A binder for this site on the archaeal transposase ISC1217 faces a mixed chemical problem. Nonpolar side chains lie beside acidic and basic ones, and loops expose backbone groups. Covering this surface displaces water, so the polar groups that become buried need new partners.

Target sequence: MRLLIMEDYFYLLEACVRCYNACKEDFESTVRMISEARGLDPEFTKRVLLSLKERYGSTERYRRLRAQLPEEFPL

Starting antibody Fv: VH: QVQLQQSGPRLVRPSQTLSLTCAISGDSVTNQYASWNWIRQSPSRGLEWLGYTMYIAGWLNDYAVSVKSRITVNPDTSRNQFTLQLNSVTPEDTALYYCARYTYRSYFDYWGQGTLVTVSS VL: QSALTQPASVSGSPGQSITISCTGTSSDIGGYNAVSWYQQHPDKAPKVLLYYVNKLASGVSSRFSGSKSGNTASLTISGLQAEDQADYHCSSFDSKTGRVFGGGTKLTVL

Heavy- and light-chain residues carry the prefixes H: and L:, target residues carry none, and numbering is sequential along each chain. All structures and binding effects here are computed rather than measured.

## Step 1: H:Thr103

With H:Thr103 to Val in place, the binder is predicted to underperform the start, which we keep. This CDR-H3 threonine only grazes Asp41, yet the variant has no reliable modelled pose. Valine keeps the shape without the hydroxyl, which may matter to the loop itself; the contacts do not explain the loss.

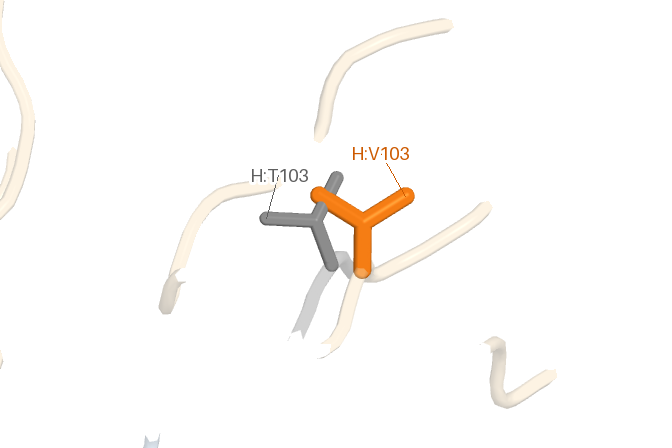
H:Thr103 to Val, with no target residue near enough to draw; close-ups show old side chains gray, new ones orange and target residues blue. The close-ups each come from a single predicted structure, whose polar contacts are dashed; the description keeps to bonds found in a majority of the models.

## Step 2: H:Leu60

For the H:Leu60 to Gln variant, predicted affinity rises sharply. Leucine in CDR-H2 rests against Arg47, and glutamine keeps that packing while adding a hydrogen bond. An amide probably suits arginine's charged tip better than a hydrocarbon does. This becomes the best design so far.

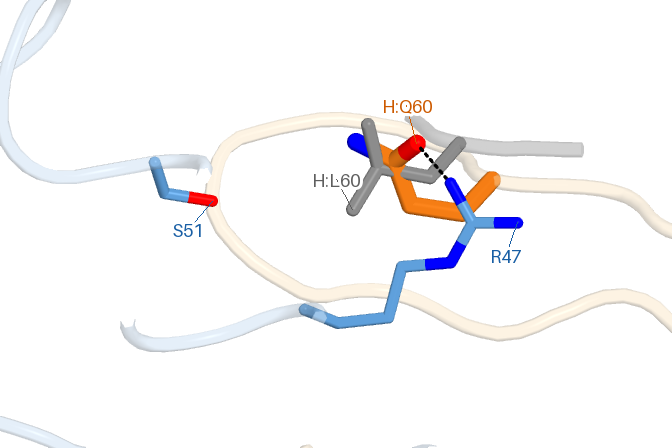
H:Leu60 to Gln, beside Arg47 and Ser51.

## Step 3: H:Tyr102, L:Phe93 and L:Arg99

When H:Tyr102 to Leu, L:Phe93 to Tyr and L:Arg99 to Tyr are applied, binding should strengthen. H:Leu102 gives up a hydrogen bond to Asp41. In CDR-L3, L:Tyr93 stays against Pro42 and adds packing and a hydrogen bond with Glu43. L:Tyr99 trades a salt bridge to Asp41 for a hydrogen bond and lies against both acids.

Tyrosine can cover a surface while donating to a carboxylate, which may explain the gain, though no single swap can be credited. All three carry forward.

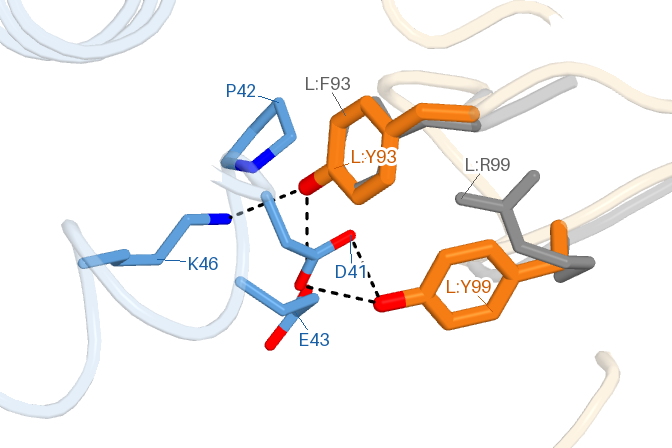
L:Phe93 to Tyr and L:Arg99 to Tyr, around Asp41, Pro42 and Glu43.

## Step 4: H:Ser106

After H:Ser106 to Thr, the modelled interface is far less stable, so serine stays. Both residues touch and hydrogen-bond to Asp41. Elsewhere, H:Arg105 gains contact with Gly39 and L:Tyr52 loses Leu40. The extra methyl group may crowd its neighbours.

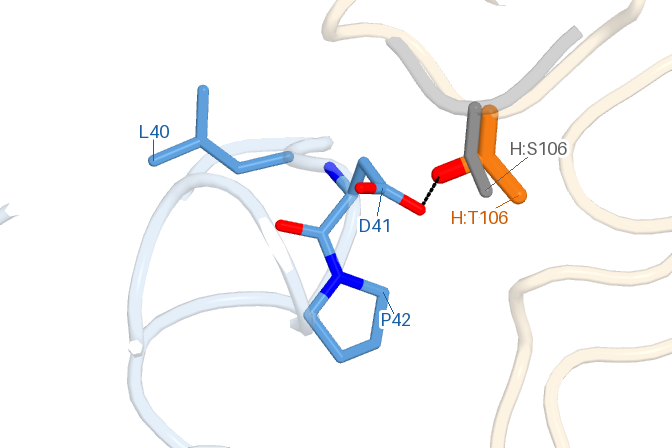
H:Ser106 to Thr, near Leu40, Asp41 and Pro42.

## Step 5: H:Gln60 and L:Tyr52

Combining H:Gln60 to Val with L:Tyr52 to Val is predicted to hurt binding. H:Val60 still lies against Arg47. L:Val52, however, loses the tyrosine's hydrogen bonds to the Ser35 and Leu40 backbone and its packing across Glu36, Gly39 and Leu40. That lost reach is a plausible cause, but is not tested alone. Neither swap is kept.

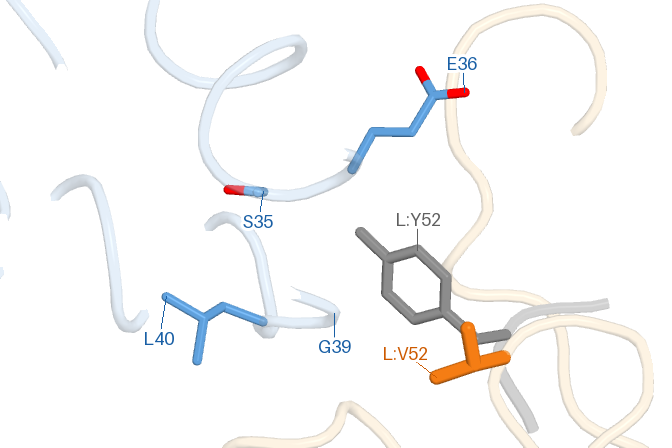
L:Tyr52 to Val, facing Ser35, Glu36, Gly39 and Leu40.

## Step 6: H:Asn31, H:Tyr52 and L:Tyr99

With H:Asn31 to Met, H:Tyr52 to Glu and L:Tyr99 to Phe, the binder is predicted to fall far behind the best design so far. No dependable pose emerges. Previously H:Asn31 touched Met1, H:Tyr52 hydrogen-bonded to Glu43 and Arg47, and L:Tyr99 to Asp41. Glutamate may repel Glu43, and phenylalanine has no hydroxyl to offer. We drop the set.

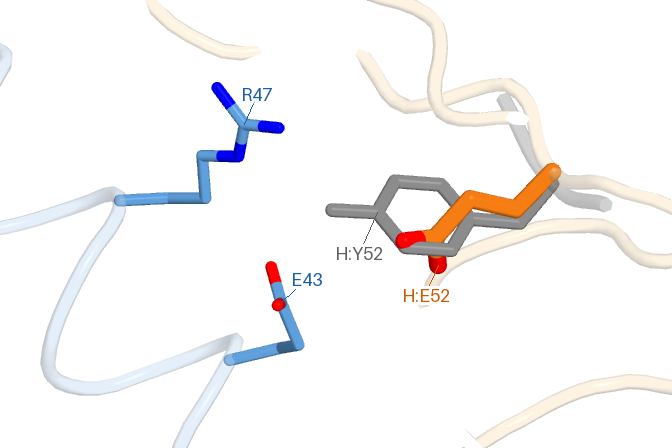
H:Tyr52 to Glu, laid onto the earlier pose beside Glu43 and Arg47.

## Step 7: H:Gln32, H:Gln60 and L:Asn33

For H:Gln32 to Phe, H:Gln60 to Glu and L:Asn33 to Arg together, computed affinity falls steeply, and none is kept. The new charges look complementary to the old partners, Arg47 and Glu36 respectively, but the binder cannot be placed reliably. Phenylalanine cannot reproduce glutamine's hydrogen bond to the Leu4 backbone, which is one possible cost.

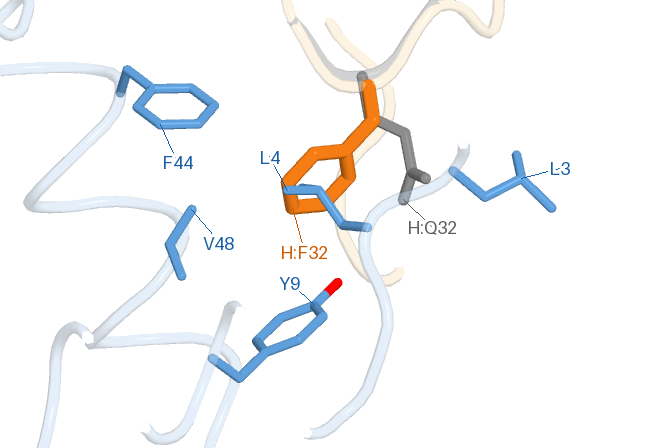
H:Gln32 to Phe, laid onto the earlier pose near Leu3, Leu4 and Tyr9.

## Step 8: H:Tyr33

When H:Tyr33 to Pro is applied, binding is expected to weaken greatly. This CDR-H1 tyrosine covers Leu4 and Phe44 and hydrogen-bonds to Arg2, whereas the variant finds no convincing pose. Proline removes the aromatic surface and may also distort the loop. Tyrosine stays.

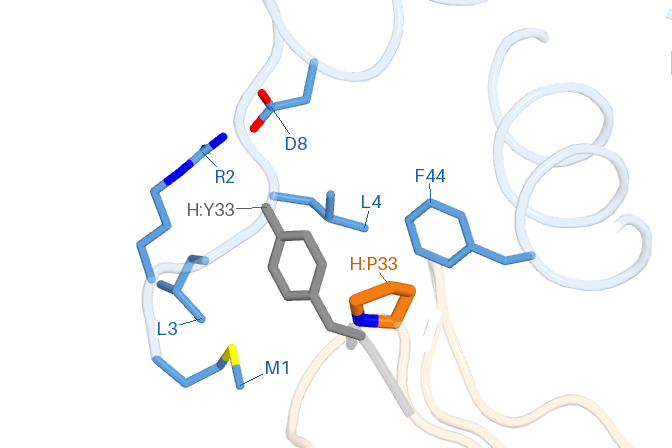
H:Tyr33 to Pro, laid onto the earlier pose near Arg2, Leu4 and Phe44.

## Step 9: H:Ile56

After H:Ile56 to Asp, the predicted interface is much less stable. Isoleucine sits against Phe44, Arg47 and Val48. Aspartate instead hydrogen-bonds to Tyr9 and Ser51 and forms a salt bridge with Arg55, while other heavy-chain contacts with Met1, Arg2 and Glu43 lapse. The new polar bonds apparently cannot repay the lost nonpolar packing, and we keep isoleucine.

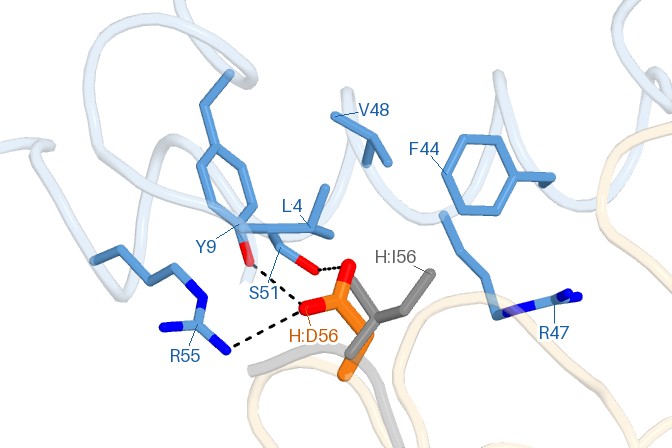
H:Ile56 to Asp, among Tyr9, Phe44, Val48, Ser51 and Arg55.

## Step 10: H:Ser106

The H:Ser106 to Gly swap is roughly neutral for predicted binding and is not carried forward. The hydrogen bond to Asp41 disappears, as does that from H:Tyr33 to Arg2. Since threonine keeps the Asp41 bond yet fares badly, small size seems to matter more here than the hydroxyl.

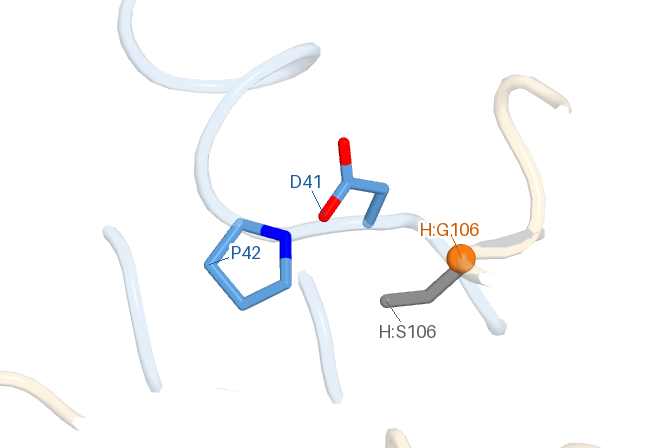
H:Ser106 to Gly, beside Asp41 and Pro42.

## Step 11: H:Tyr104

With H:Tyr104 to Asp in place, the binder is computed to trail the best design so far by a wide margin. Tyrosine lies against Leu40 and Phe44 while its backbone pairs with that of Asp41. The variant's pose is uncertain, but a charge probably suits that nonpolar patch poorly, especially beside another acid. Tyrosine remains.

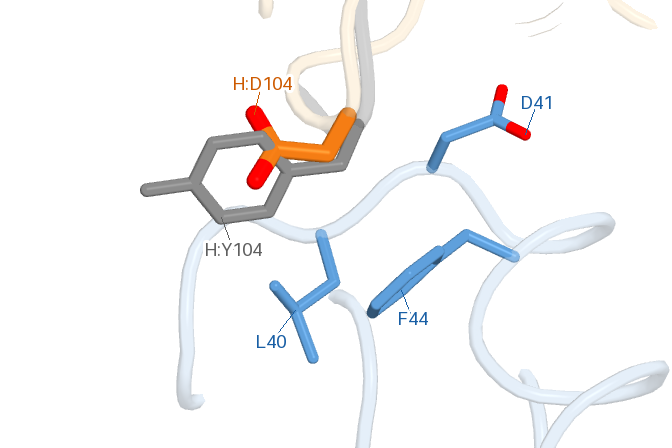
H:Tyr104 to Asp, laid onto the earlier pose near Leu40, Asp41 and Phe44.

## Step 12: H:Tyr33, H:Asn61 and H:Tyr104

For H:Tyr33 to Arg, H:Asn61 to Gln and H:Tyr104 to Asn together, predicted affinity drops sharply. Both rings over Phe44 are gone, and the binder sits differently. H:Arg33 forms a salt bridge with Glu54, H:Asn104 meets Arg55 and Tyr56, and the H:Gln61 backbone bonds to Met1 instead of Arg47. These contacts seem a poor exchange for the original fit, and we discard the set.

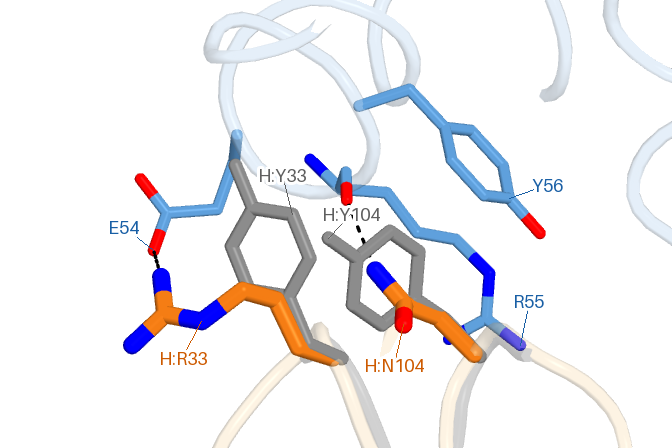
H:Tyr104 to Asn and H:Tyr33 to Arg near Glu54, Arg55 and Tyr56, with the old binder laid onto the new pose.

## Step 13: H:Gln32

When H:Gln32 to Asn is applied, modelled binding stays about level. The shorter amide still touches Leu4 and bonds to its backbone, and it also meets Leu3. Either length appears to serve; we retain glutamine.

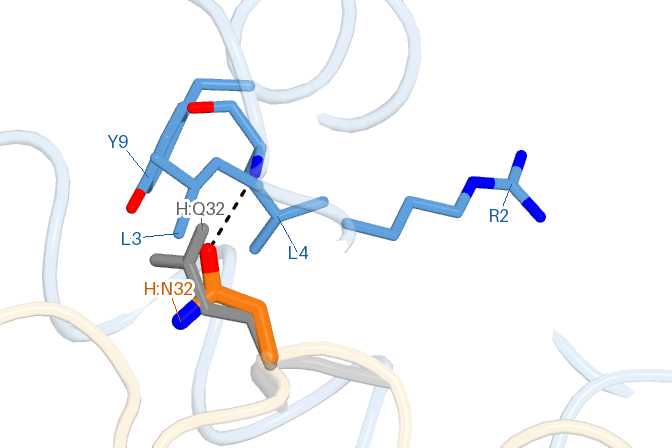
H:Gln32 to Asn, beside Leu3 and Leu4.

## Step 14: H:Leu102 and L:Tyr32

After H:Leu102 to Thr and L:Tyr32 to Leu, the interface is expected to be far less stable. H:Thr102, like leucine, only brushes Asp41, and L:Leu32 keeps Arg32 and Pro42 while adding Glu36. These local contacts explain little. Losses elsewhere, at Met1, Arg2 and between L:Ala34 and Pro42, suggest a wider disturbance. Neither swap stays.

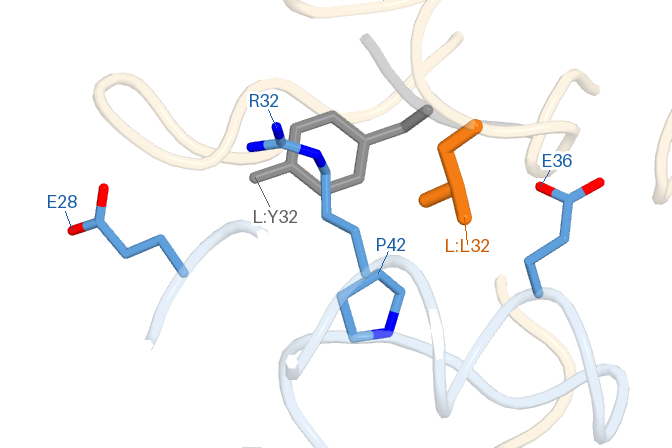
L:Tyr32 to Leu, near Arg32, Glu36 and Pro42.

## Step 15: H:Asn31

The H:Asn31 to Val swap is predicted to hurt binding severely and is dropped. Asparagine's packing against Met1 hardly explains why the variant lacks a reliable pose. Perhaps valine, branched close to the backbone, disfavors the shape of CDR-H1.

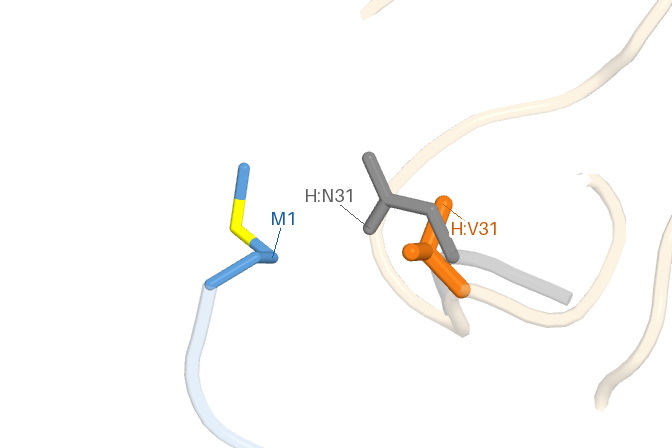
H:Asn31 to Val, laid onto the earlier pose beside Met1.

## Step 16: H:Asn31, H:Tyr52 and H:Arg105

With H:Asn31 to Val, H:Tyr52 to Ala and H:Arg105 to His, predicted binding is far poorer, and we keep none. The pose is unresolved. Alanine cannot supply tyrosine's bonds to Glu43 and Arg47, and histidine may not reach the Arg38 and Gly39 backbone as arginine does. Because H:Val31 is already very costly alone, we learn little about the other two.

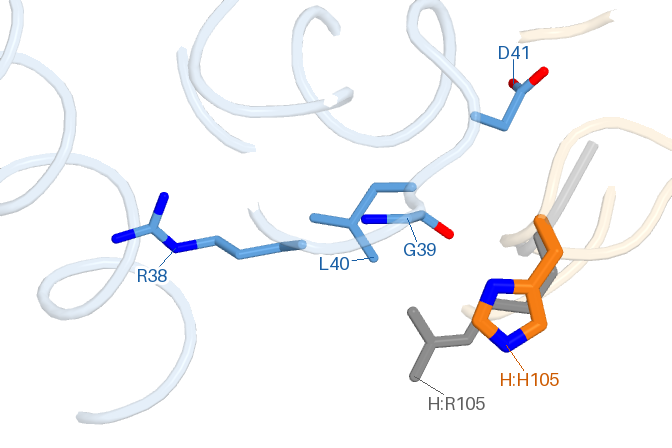
H:Arg105 to His, laid onto the earlier pose near Arg38 and Gly39.

## Step 17: L:Tyr93

For the L:Tyr93 to Asn variant, computed affinity falls greatly, and no trustworthy pose results. Tyrosine spans Pro42 and Glu43 and hydrogen-bonds to the latter. Asparagine is also a donor, but probably lacks the reach and the packing surface. Tyrosine stays.

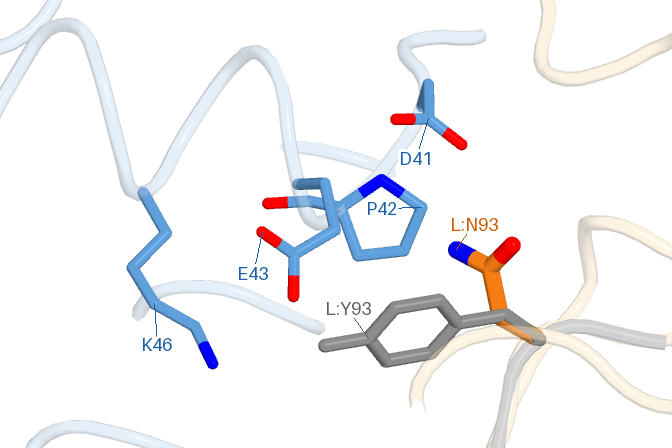
L:Tyr93 to Asn, laid onto the earlier pose near Pro42 and Glu43.

## Step 18: H:Ala57 and L:Asn33

When H:Ala57 to Gly and L:Asn33 to Gly are applied, binding is expected to strengthen. H:Gly57 leaves Arg55 and only skims Ser51. L:Gly33 replaces packing against Glu36 with a backbone hydrogen bond, and the L:Gly31 backbone gains one to Arg32. An H:Tyr33 bond to Arg2 and the L:Ala34 contact with Pro42 are lost. Glycine may let CDR-L1 settle closer, although neither swap is isolated. Both are kept.

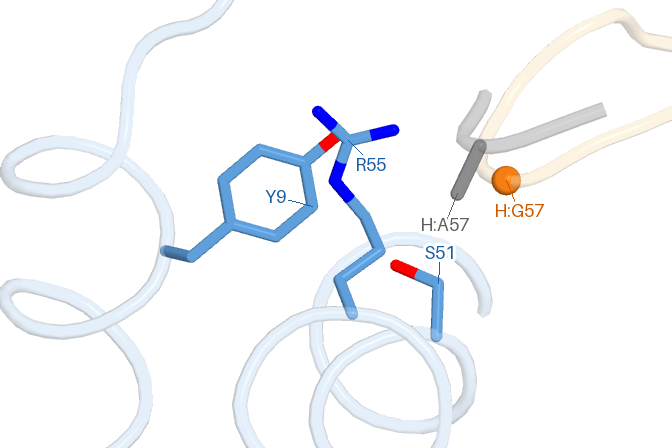
H:Ala57 to Gly, near Tyr9, Ser51 and Arg55.

## What this target wants

The best design overall combines steps 2, 3 and 18 and is predicted to bind far better than the start.

Final sequence: VH: QVQLQQSGPRLVRPSQTLSLTCAISGDSVTNQYASWNWIRQSPSRGLEWLGYTMYIGGWQNDYAVSVKSRITVNPDTSRNQFTLQLNSVTPEDTALYYCARLTYRSYFDYWGQGTLVTVSS VL: QSALTQPASVSGSPGQSITISCTGTSSDIGGYGAVSWYQQHPDKAPKVLLYYVNKLASGVSSRFSGSKSGNTASLTISGLQAEDQADYHCSSYDSKTGYVFGGGTKLTVL

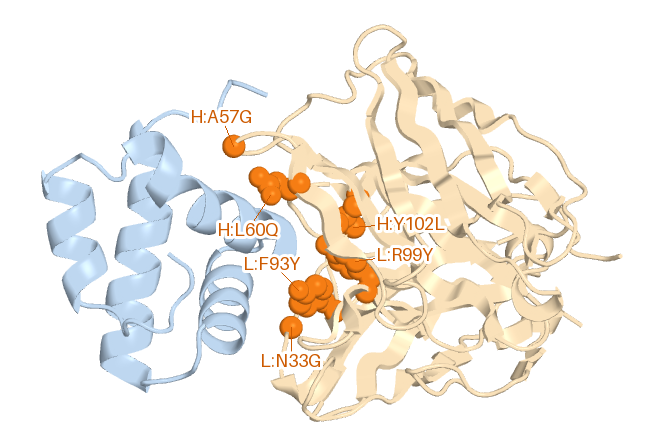
The final complex, with the target pale blue, the binder pale orange and side chains that differ from the start as orange spheres.

The predictions favor aromatic or nonpolar cover for Leu4, Leu40, Phe44 and Val48, supplied by H:Tyr33, H:Ile56 and H:Tyr104. Around Asp41 and Glu43 they favor rings that also donate hydrogen bonds: H:Tyr52, L:Tyr93 and L:Tyr99. Beside Arg47 they prefer H:Gln60 to leucine, although only its packing persists in the final model. Exposed target backbone is met by an amide at H:32 and by the long side chains of L:Tyr52 and H:Arg105.

They also favor a small residue at H:106 and, as a pair, glycines at H:57 and L:33. They disfavor acids against the nonpolar patch, removal of the rings over Phe44 or Pro42, valine at H:31 or H:103, and threonine at H:106.